# A helical minibinder against a Burkholderiaceae phospholipid transport protein

The surface covered by the binder is a stretch of helix bordered by loops and neighbouring helices, with aromatic and aliphatic side chains lying beside polar and charged ones. It belongs to a phospholipid transport system substrate-binding protein from Burkholderiaceae.

Target sequence: MFSSVFKKFLVGLCVLGLGVSVSAYAETPEQLIRRLSSNVTTAIKTDAGLKNGSAARVMSYVDTNIMPYVDFRSMVGSVVGPAWGKASAAEQNELLVESKRYLARTYASSLKGGDITSIDVAPTNGNVVRTRINRNNGKPIAVTYSLRNSGGWKVYDVNVQGVSVISTFRSQFKPIADKSGVAGLTAYLKNKR

Starting design, 63 residues: MKTIEDYKREIRDNAGKGKEKQRELKEKLVKLMKKELSEEEYQRYMDRFSKAMFAGFEGLLDD

Predicted starting complex, target first:
Amino acid sequence: MFSSVFKKFLVGLCVLGLGVSVSAYAETPEQLIRRLSSNVTTAIKTDAGLKNGSAARVMSYVDTNIMPYVDFRSMVGSVVGPAWGKASAAEQNELLVESKRYLARTYASSLKGGDITSIDVAPTNGNVVRTRINRNNGKPIAVTYSLRNSGGWKVYDVNVQGVSVISTFRSQFKPIADKSGVAGLTAYLKNKR
Amino acid sequence: MKTIEDYKREIRDNAGKGKEKQRELKEKLVKLMKKELSEEEYQRYMDRFSKAMFAGFEGLLDD
């Protein structure tokens, strides 16, 4: 049963939803995460596909509203390790596409946004933003975002309940990339359906 | 020399004892699993762990 159990991970990614861009000045990491969290919380409560964890709707929302604020290429590169730099651009791009599809297939059905009641964002002056996702039917989920400024603030790592998402996926997938390259990892993810 | 089961027990016994201790134990467990398990077994454990990451951190403890 994936539903409630896996909502946390994809909600952490989905919580980064897009607001209408105001001037880039003075928006801090805290302000960005607070704006995105508010927007996602509203979207989850009003959109049936997000409430029910529809993979297609979750992926569409994420691509439109979250990916502009995530350094996804850097995150995938960190997961893959040294094999990343040995791959062609075409191989890298294919893995980026398949990684998004894999995440949607694997985790969106466990995403039921209706359980989320609110998201608390802790104040910070830094580039590490701590949040707590409150739920109807479970303990709050601690999610911490690490951001860097590279043409605007972007998330480059997510920590869920003290565990780095990058570190976890690196432990899972780097051995495959080491053995079979980026193209081999892409094939592996396609076959996990 | 600790076994996979020894690390699993230690992680369980130290639940709630601090993020750094849990991280260290889990890293050692994963390293030992890479060494001792077949690739297929390792991938099954890691797949369960990544799927259970948000439900609780005992996914590696549930054989």

All structures and binding effects described here are computational predictions, with no experimental measurement behind them. Each round mutates the incumbent, the best design so far, and a variant replaces it only if predicted to bind better.

## The third helix and the patch around target Tyr107

In round 1, given p.Glu39Trp/p.Ser50Gln, the variant is expected to fall far short of the incumbent in binding the target. Binder Glu39 forms a salt bridge with target Lys179, while binder Ser50 hydrogen-bonds to target Tyr107 and Gln172 and rests against Phe169. The variant cannot be docked reliably. Lost charge pairing or crowding at position 50 could each be responsible.

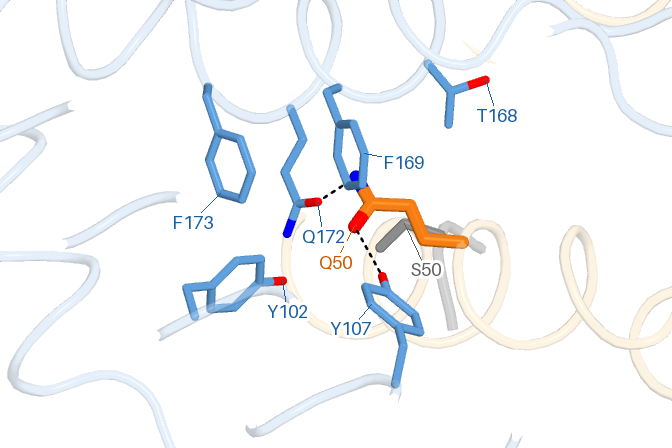
The p.Ser50Gln site near target Tyr107, Phe169 and Gln172, with the old side chain gray, the new one orange and target residues blue. Each close-up shows one of several predicted models, with close polar atoms joined by dashes; the text counts only contacts that most of the models share.

In round 2, after p.Lys51Asp, predicted affinity is much lower. Binder Lys51 lies against target Thr106 and Tyr107, whereas the aspartate variant has no dependable placement. A short carboxylate is probably a poor substitute for lysine's long chain beside an aromatic ring.

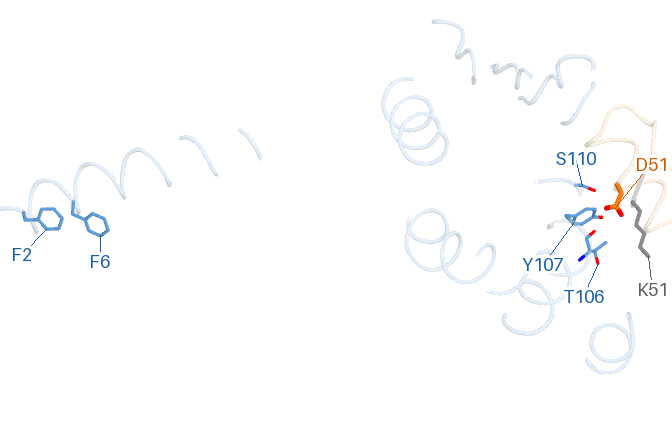
The p.Lys51Asp site with target Thr106, Tyr107 and Ser110.

In round 3, the computed binding call for p.Lys51Leu is a large loss. Leucine could in principle cover target Thr106 and Tyr107, yet no credible complex emerges. Hydrophobicity alone appears insufficient, perhaps because the site disfavors branching or needs a polar tip.

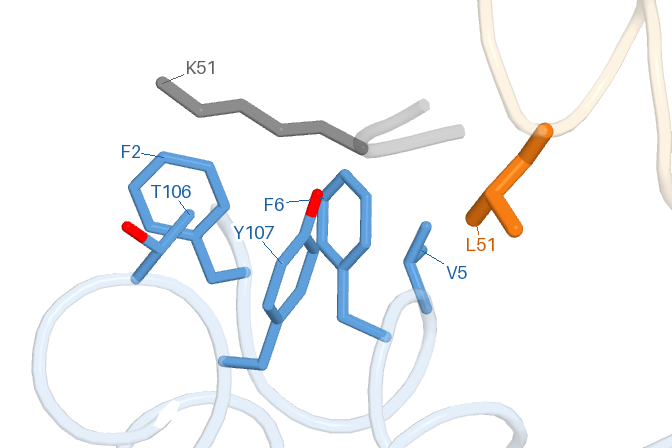
The p.Lys51Leu variant laid onto the earlier pose, near target Thr106 and Tyr107.

In round 4, given p.Lys51His, the variant is expected to roughly equal the incumbent, and it is not retained. Histidine preserves the contacts with target Thr106 and Tyr107. Hydrogen bonds also appear from binder Gln43 to target Gln172 and from the binder's Ala55 backbone to target Arg135. Like lysine, histidine combines a packing surface with polar nitrogen, which may explain why it is tolerated.

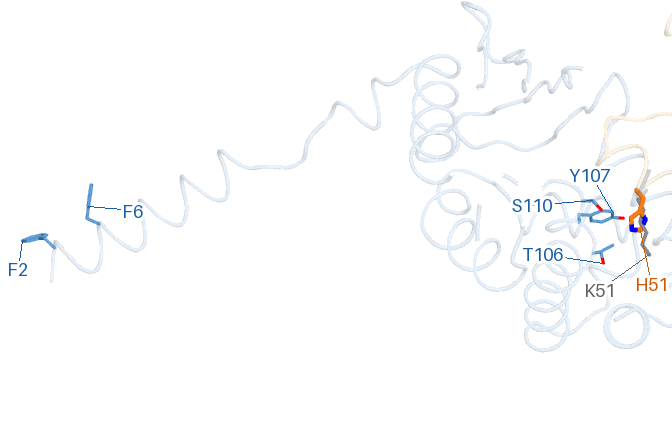
The p.Lys51His site with target Thr106 and Tyr107.

In round 5, after p.Phe54Gln, modelled affinity is far lower. Binder Phe54 touches target Phe9, and with glutamine the binding mode becomes uncertain. An amide presumably cannot replace this nonpolar contact.

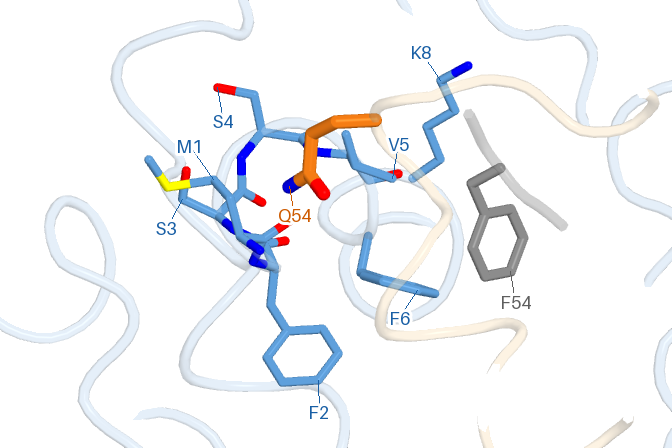
The p.Phe54Gln variant laid onto the earlier pose, near target Phe2, Val5 and Phe6.

In round 6, the predicted call for p.Asp47Asn/p.Lys51Glu is a heavy loss. Binder Asp47 hydrogen-bonds to target Gln172 and pairs with Lys192. The variant, which finds no reliable pose, lacks that charge and puts an acid beside target Thr106 and Tyr107. The result echoes aspartate at position 51, but the two mutations cannot be separated.

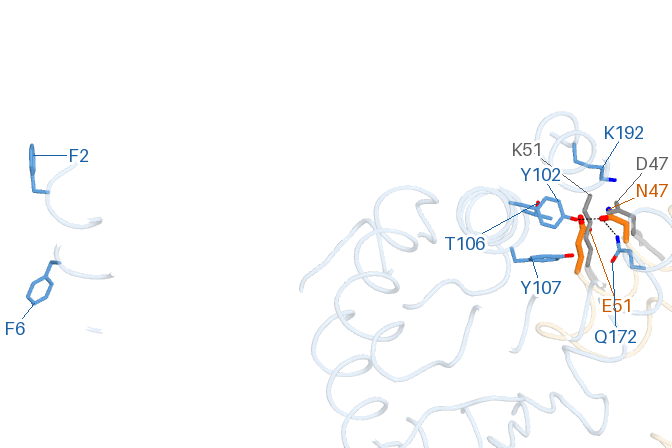
The p.Asp47Asn/p.Lys51Glu sites with target Thr106, Tyr107, Gln172 and Lys192.

In round 7, given p.Phe54Leu, the variant should bind about as well as the incumbent, according to the prediction, and is set aside. Leucine meets target Tyr107 instead of Phe9, and binder Glu58 gains a salt bridge to target Arg135. An aromatic ring thus seems dispensable at position 54 if the side chain remains nonpolar.

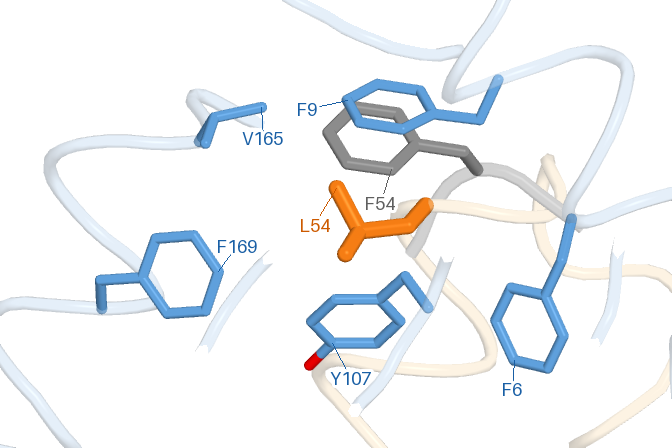
The p.Phe54Leu site with the old binder laid onto the new pose, showing target Phe9, Tyr107, Val165 and Phe169.

## The rim at target Pro175

In round 8, after p.Lys34Phe, predicted affinity is lower. Binder Lys34, on the second helix, only grazes target Ser171 and Pro175, while phenylalanine settles against Pro175. The contacts do not explain the decline, but they show that added packing need not improve a design.

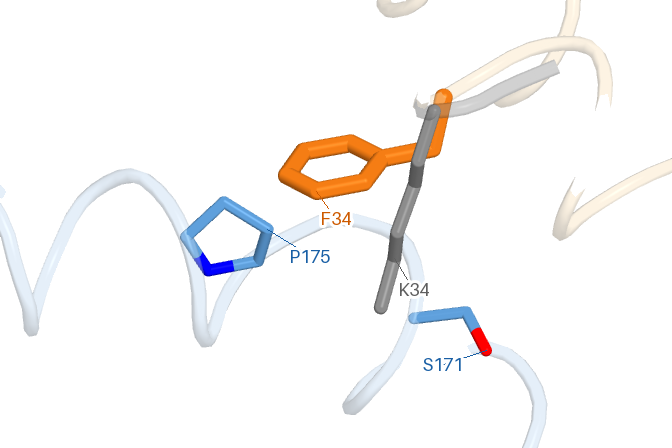
The p.Lys34Phe site with target Ser171 and Pro175.

## The middle and end of the third helix

In round 9, the computed call for p.Met46Leu/p.Phe54Tyr is a large loss. Binder Met46 lies along target Ser171 and Gln172, and binder Phe54 against target Phe9. The variant's position on the target is unresolved. Either leucine's branching or tyrosine's hydroxyl might be at fault.

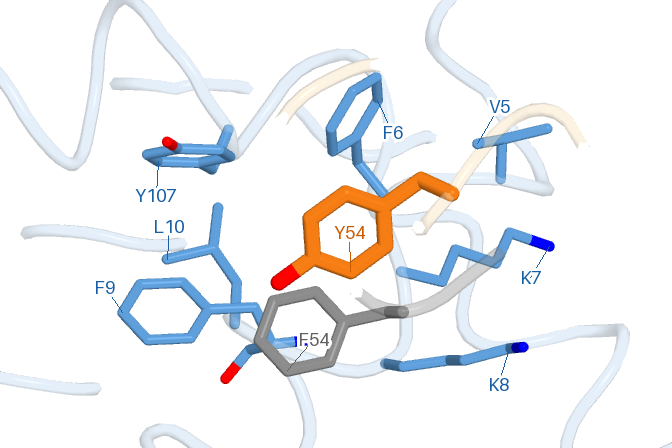
The p.Phe54Tyr site laid onto the earlier pose, near target Phe6, Phe9 and Tyr107.

In round 10, given p.Phe54His, the variant is expected to bind much more weakly than the incumbent. No trustworthy arrangement replaces the one in which binder Phe54 meets target Phe9. Histidine keeps a ring but makes it polar, suggesting that hydrophobicity matters more here than aromaticity.

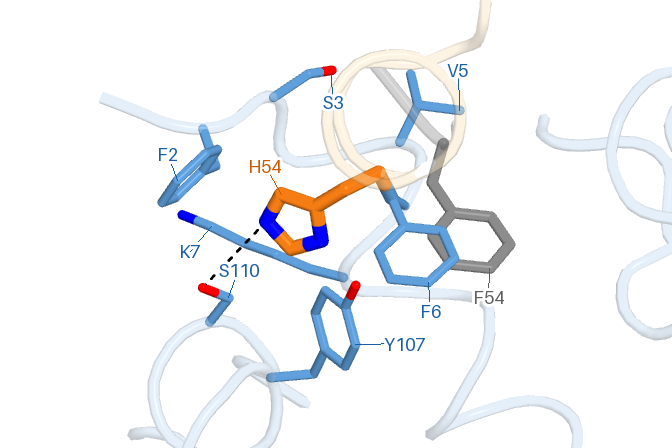
The p.Phe54His site with target Phe2, Phe6 and Tyr107.

In round 11, after p.Phe54Asp, modelled affinity drops sharply. The nonpolar contact with target Phe9 gives way to an ill-defined complex. Shielding a carboxylate from water would be costly, consistent with the results for glutamine and histidine.

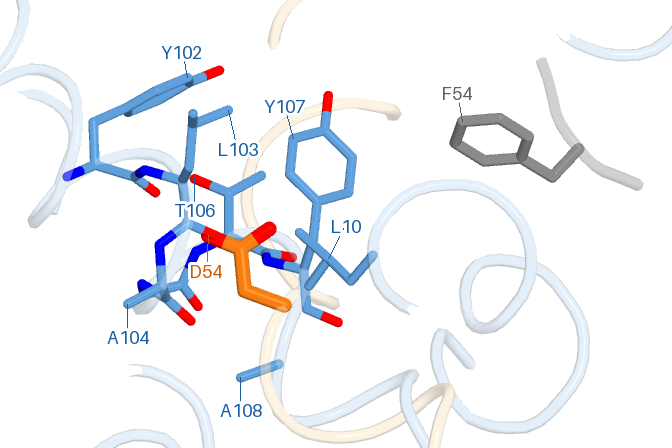
The p.Phe54Asp variant laid onto the earlier pose, near target Leu103, Thr106 and Tyr107.

In round 12, the predicted call for p.Met53Asn is a major loss. Binder Met53 spans target Val163, Val165 and Thr168, and the asparagine variant cannot be placed with confidence. Asparagine is probably too short and too polar for this largely aliphatic patch.

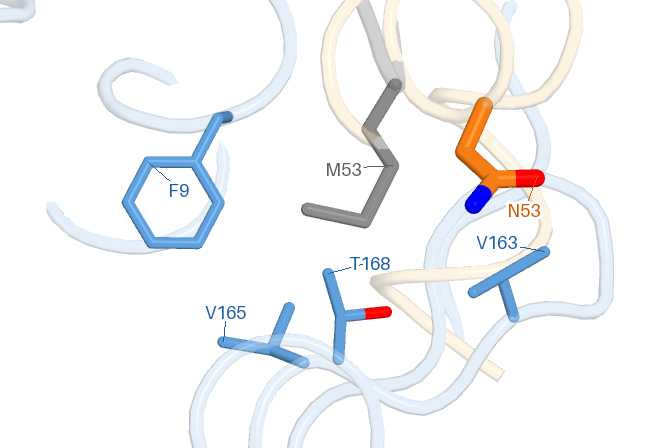
The p.Met53Asn variant laid onto the earlier pose, with target Val163, Val165 and Thr168.

In round 13, given p.Phe54Met, the variant is expected to surpass the incumbent in binding, and it takes its place. Methionine exchanges target Phe9 for Tyr107, Val165 and Phe169. Binder Lys19 also reaches target Gln161, while binder Phe49 loses target Val163. A flexible, unbranched nonpolar chain plausibly enters this hydrophobic cluster more fully than phenylalanine or leucine.

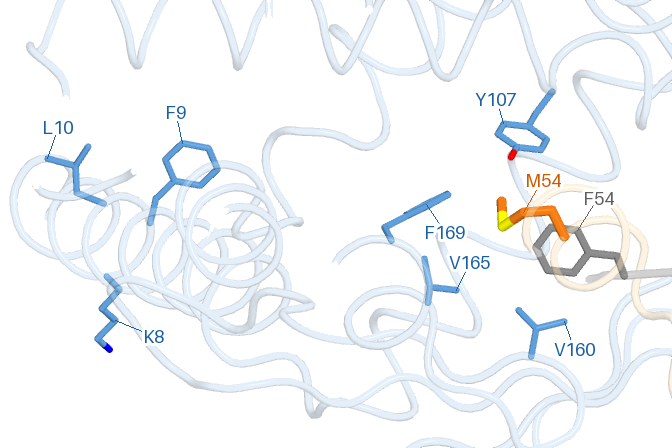
The p.Phe54Met site with target Phe9, Tyr107, Val165 and Phe169.

## The target face from Val160 to Ile176

In round 14, after p.Gln43His, predicted affinity is far below that of the Met54 incumbent. Binder Gln43 hydrogen-bonds to the backbone of target Gln172 and leans on Ile176. With histidine, no convincing pose is found. A rigid ring may be unable to reproduce the reach and orientation of the amide.

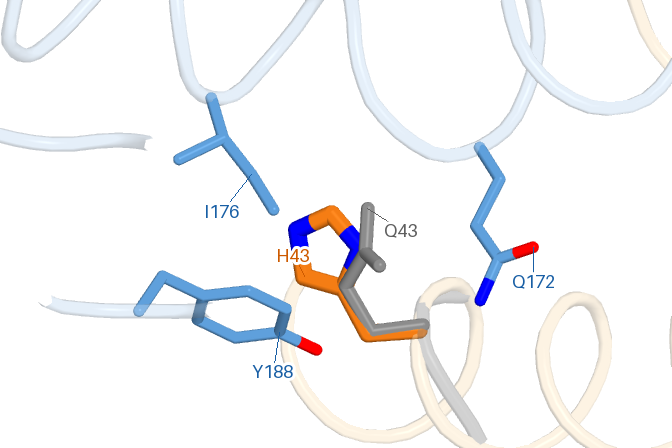
The p.Gln43His site with target Gln172, Ile176 and Tyr188.

In round 15, the computed call for p.Ser50Pro/p.Met54Phe is a large loss. Binder Ser50 contacts target Phe169 and hydrogen-bonds to Gln172, and binder Met54 occupies the target's Tyr107, Val165 and Phe169 cluster. The variant has no secure docking position. Restoring phenylalanine reverses the earlier gain, and proline both removes a hydroxyl and is likely to distort the helix, although their shares are unknown.

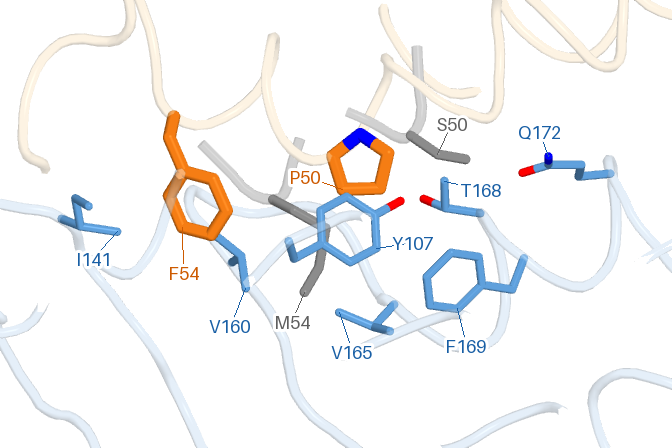
The p.Ser50Pro/p.Met54Phe sites with target Tyr107, Val165, Phe169 and Gln172.

In round 16, given p.Glu5Lys/p.Lys26Phe, the variant is expected to bind far better than the incumbent, and both mutations are carried forward. Binder position 5 has no lasting target contact in either form. Lys26 has none either, but Phe26 covers target Val163, Ser167 and Thr168. Binder Gln22 now touches target Gly162 and Val163 and hydrogen-bonds to the Gln161 backbone, which binder Lys19 no longer approaches through its packing on that residue. The ring plausibly draws the second helix into the interface, but neither mutation is tested alone.

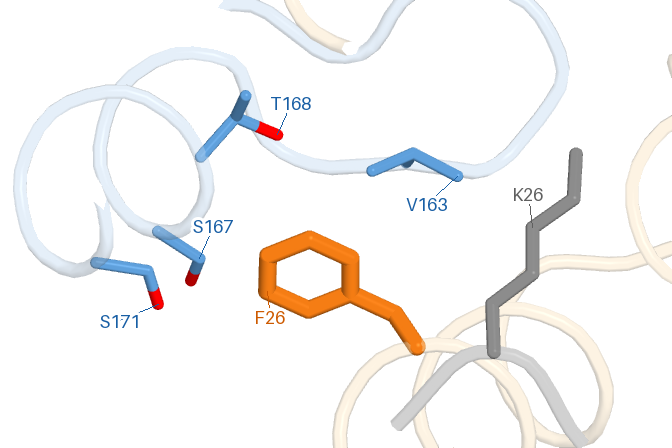
The p.Lys26Phe site with target Val163, Ser167, Thr168 and Ser171.

In round 17, after p.Tyr42Leu/p.Glu58Ile, modelled affinity is much lower. Binder Tyr42 lies against target Ser171 and hydrogen-bonds to its backbone, whereas leucine makes no persistent contact. Binder Glu58 trades a salt bridge with target Arg135 and a hydrogen bond to the Lys139 backbone for isoleucine packing against Val160, Gln161 and Val163.

The pose shifts: binder Ser50 and Phe57 gain packing with target Tyr107 and Arg135, while binder Gln22, Gln43 and Met46 lose theirs with target Val163, Ile176 and Ser171, respectively. The new packing apparently cannot offset the lost polar anchors, though neither mutation can be singled out.

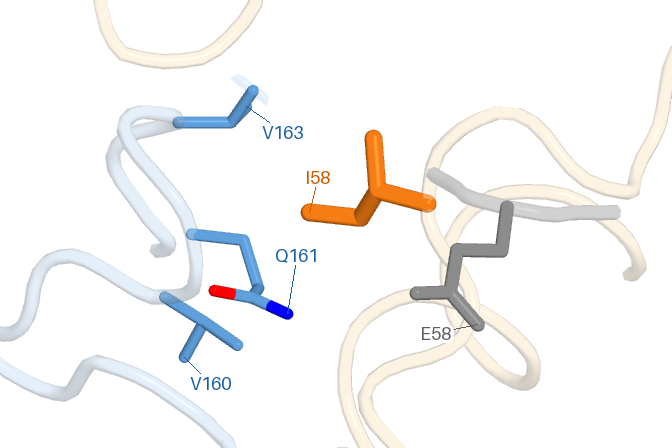
The p.Glu58Ile site with the old binder laid onto the new pose, showing target Val160, Gln161 and Val163.

## The interface as a whole

The best design is that of round 16, carrying p.Glu5Lys/p.Lys26Phe/p.Phe54Met. It is predicted to bind far better than the start, with a confidently modelled interface.

Final sequence: MKTIKDYKREIRDNAGKGKEKQRELFEKLVKLMKKELSEEEYQRYMDRFSKAMMAGFEGLLDD

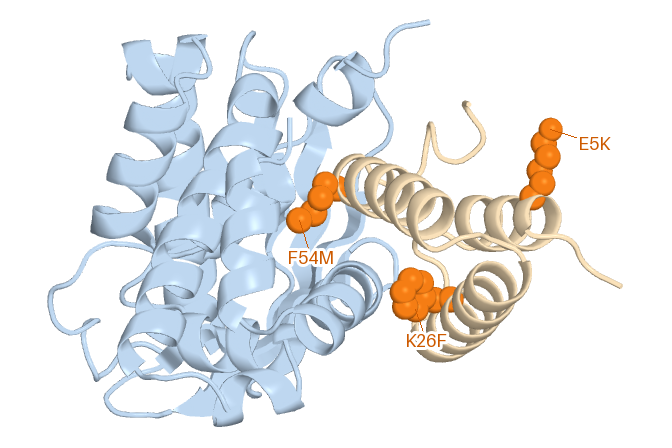
The final complex, with the target pale blue, the binder pale orange and side chains that differ from the start as orange spheres.

The predictions favor a nonpolar centre over target Tyr107, Val163, Val165 and Thr168. Binder position 53 is served by methionine, and position 54 by a hydrophobic side chain, with methionine the best tried. Phe49, Phe57 and Phe26 extend this surface, the last having arrived together with Lys5. Beside target Tyr107, binder position 51 accepts lysine or histidine.

Around this centre, the models favor keeping the binder's polar anchors: Gln43, Asp47 and Ser50 at target Gln172, Tyr42 at target Ser171, and Gln22 at target Gln161. Acidic binder residues 39, 47 and 58 complement target Lys179, Lys192 and Arg135. Among these anchors, only Gln43 is tested by a single mutation.

The predictions argue against polar or charged residues at binder position 54, asparagine at 53, aspartate or leucine at 51, histidine at 43 and phenylalanine at 34. Less directly, they discourage proline within the third helix and the exchange of polar anchors for extra hydrophobic contact.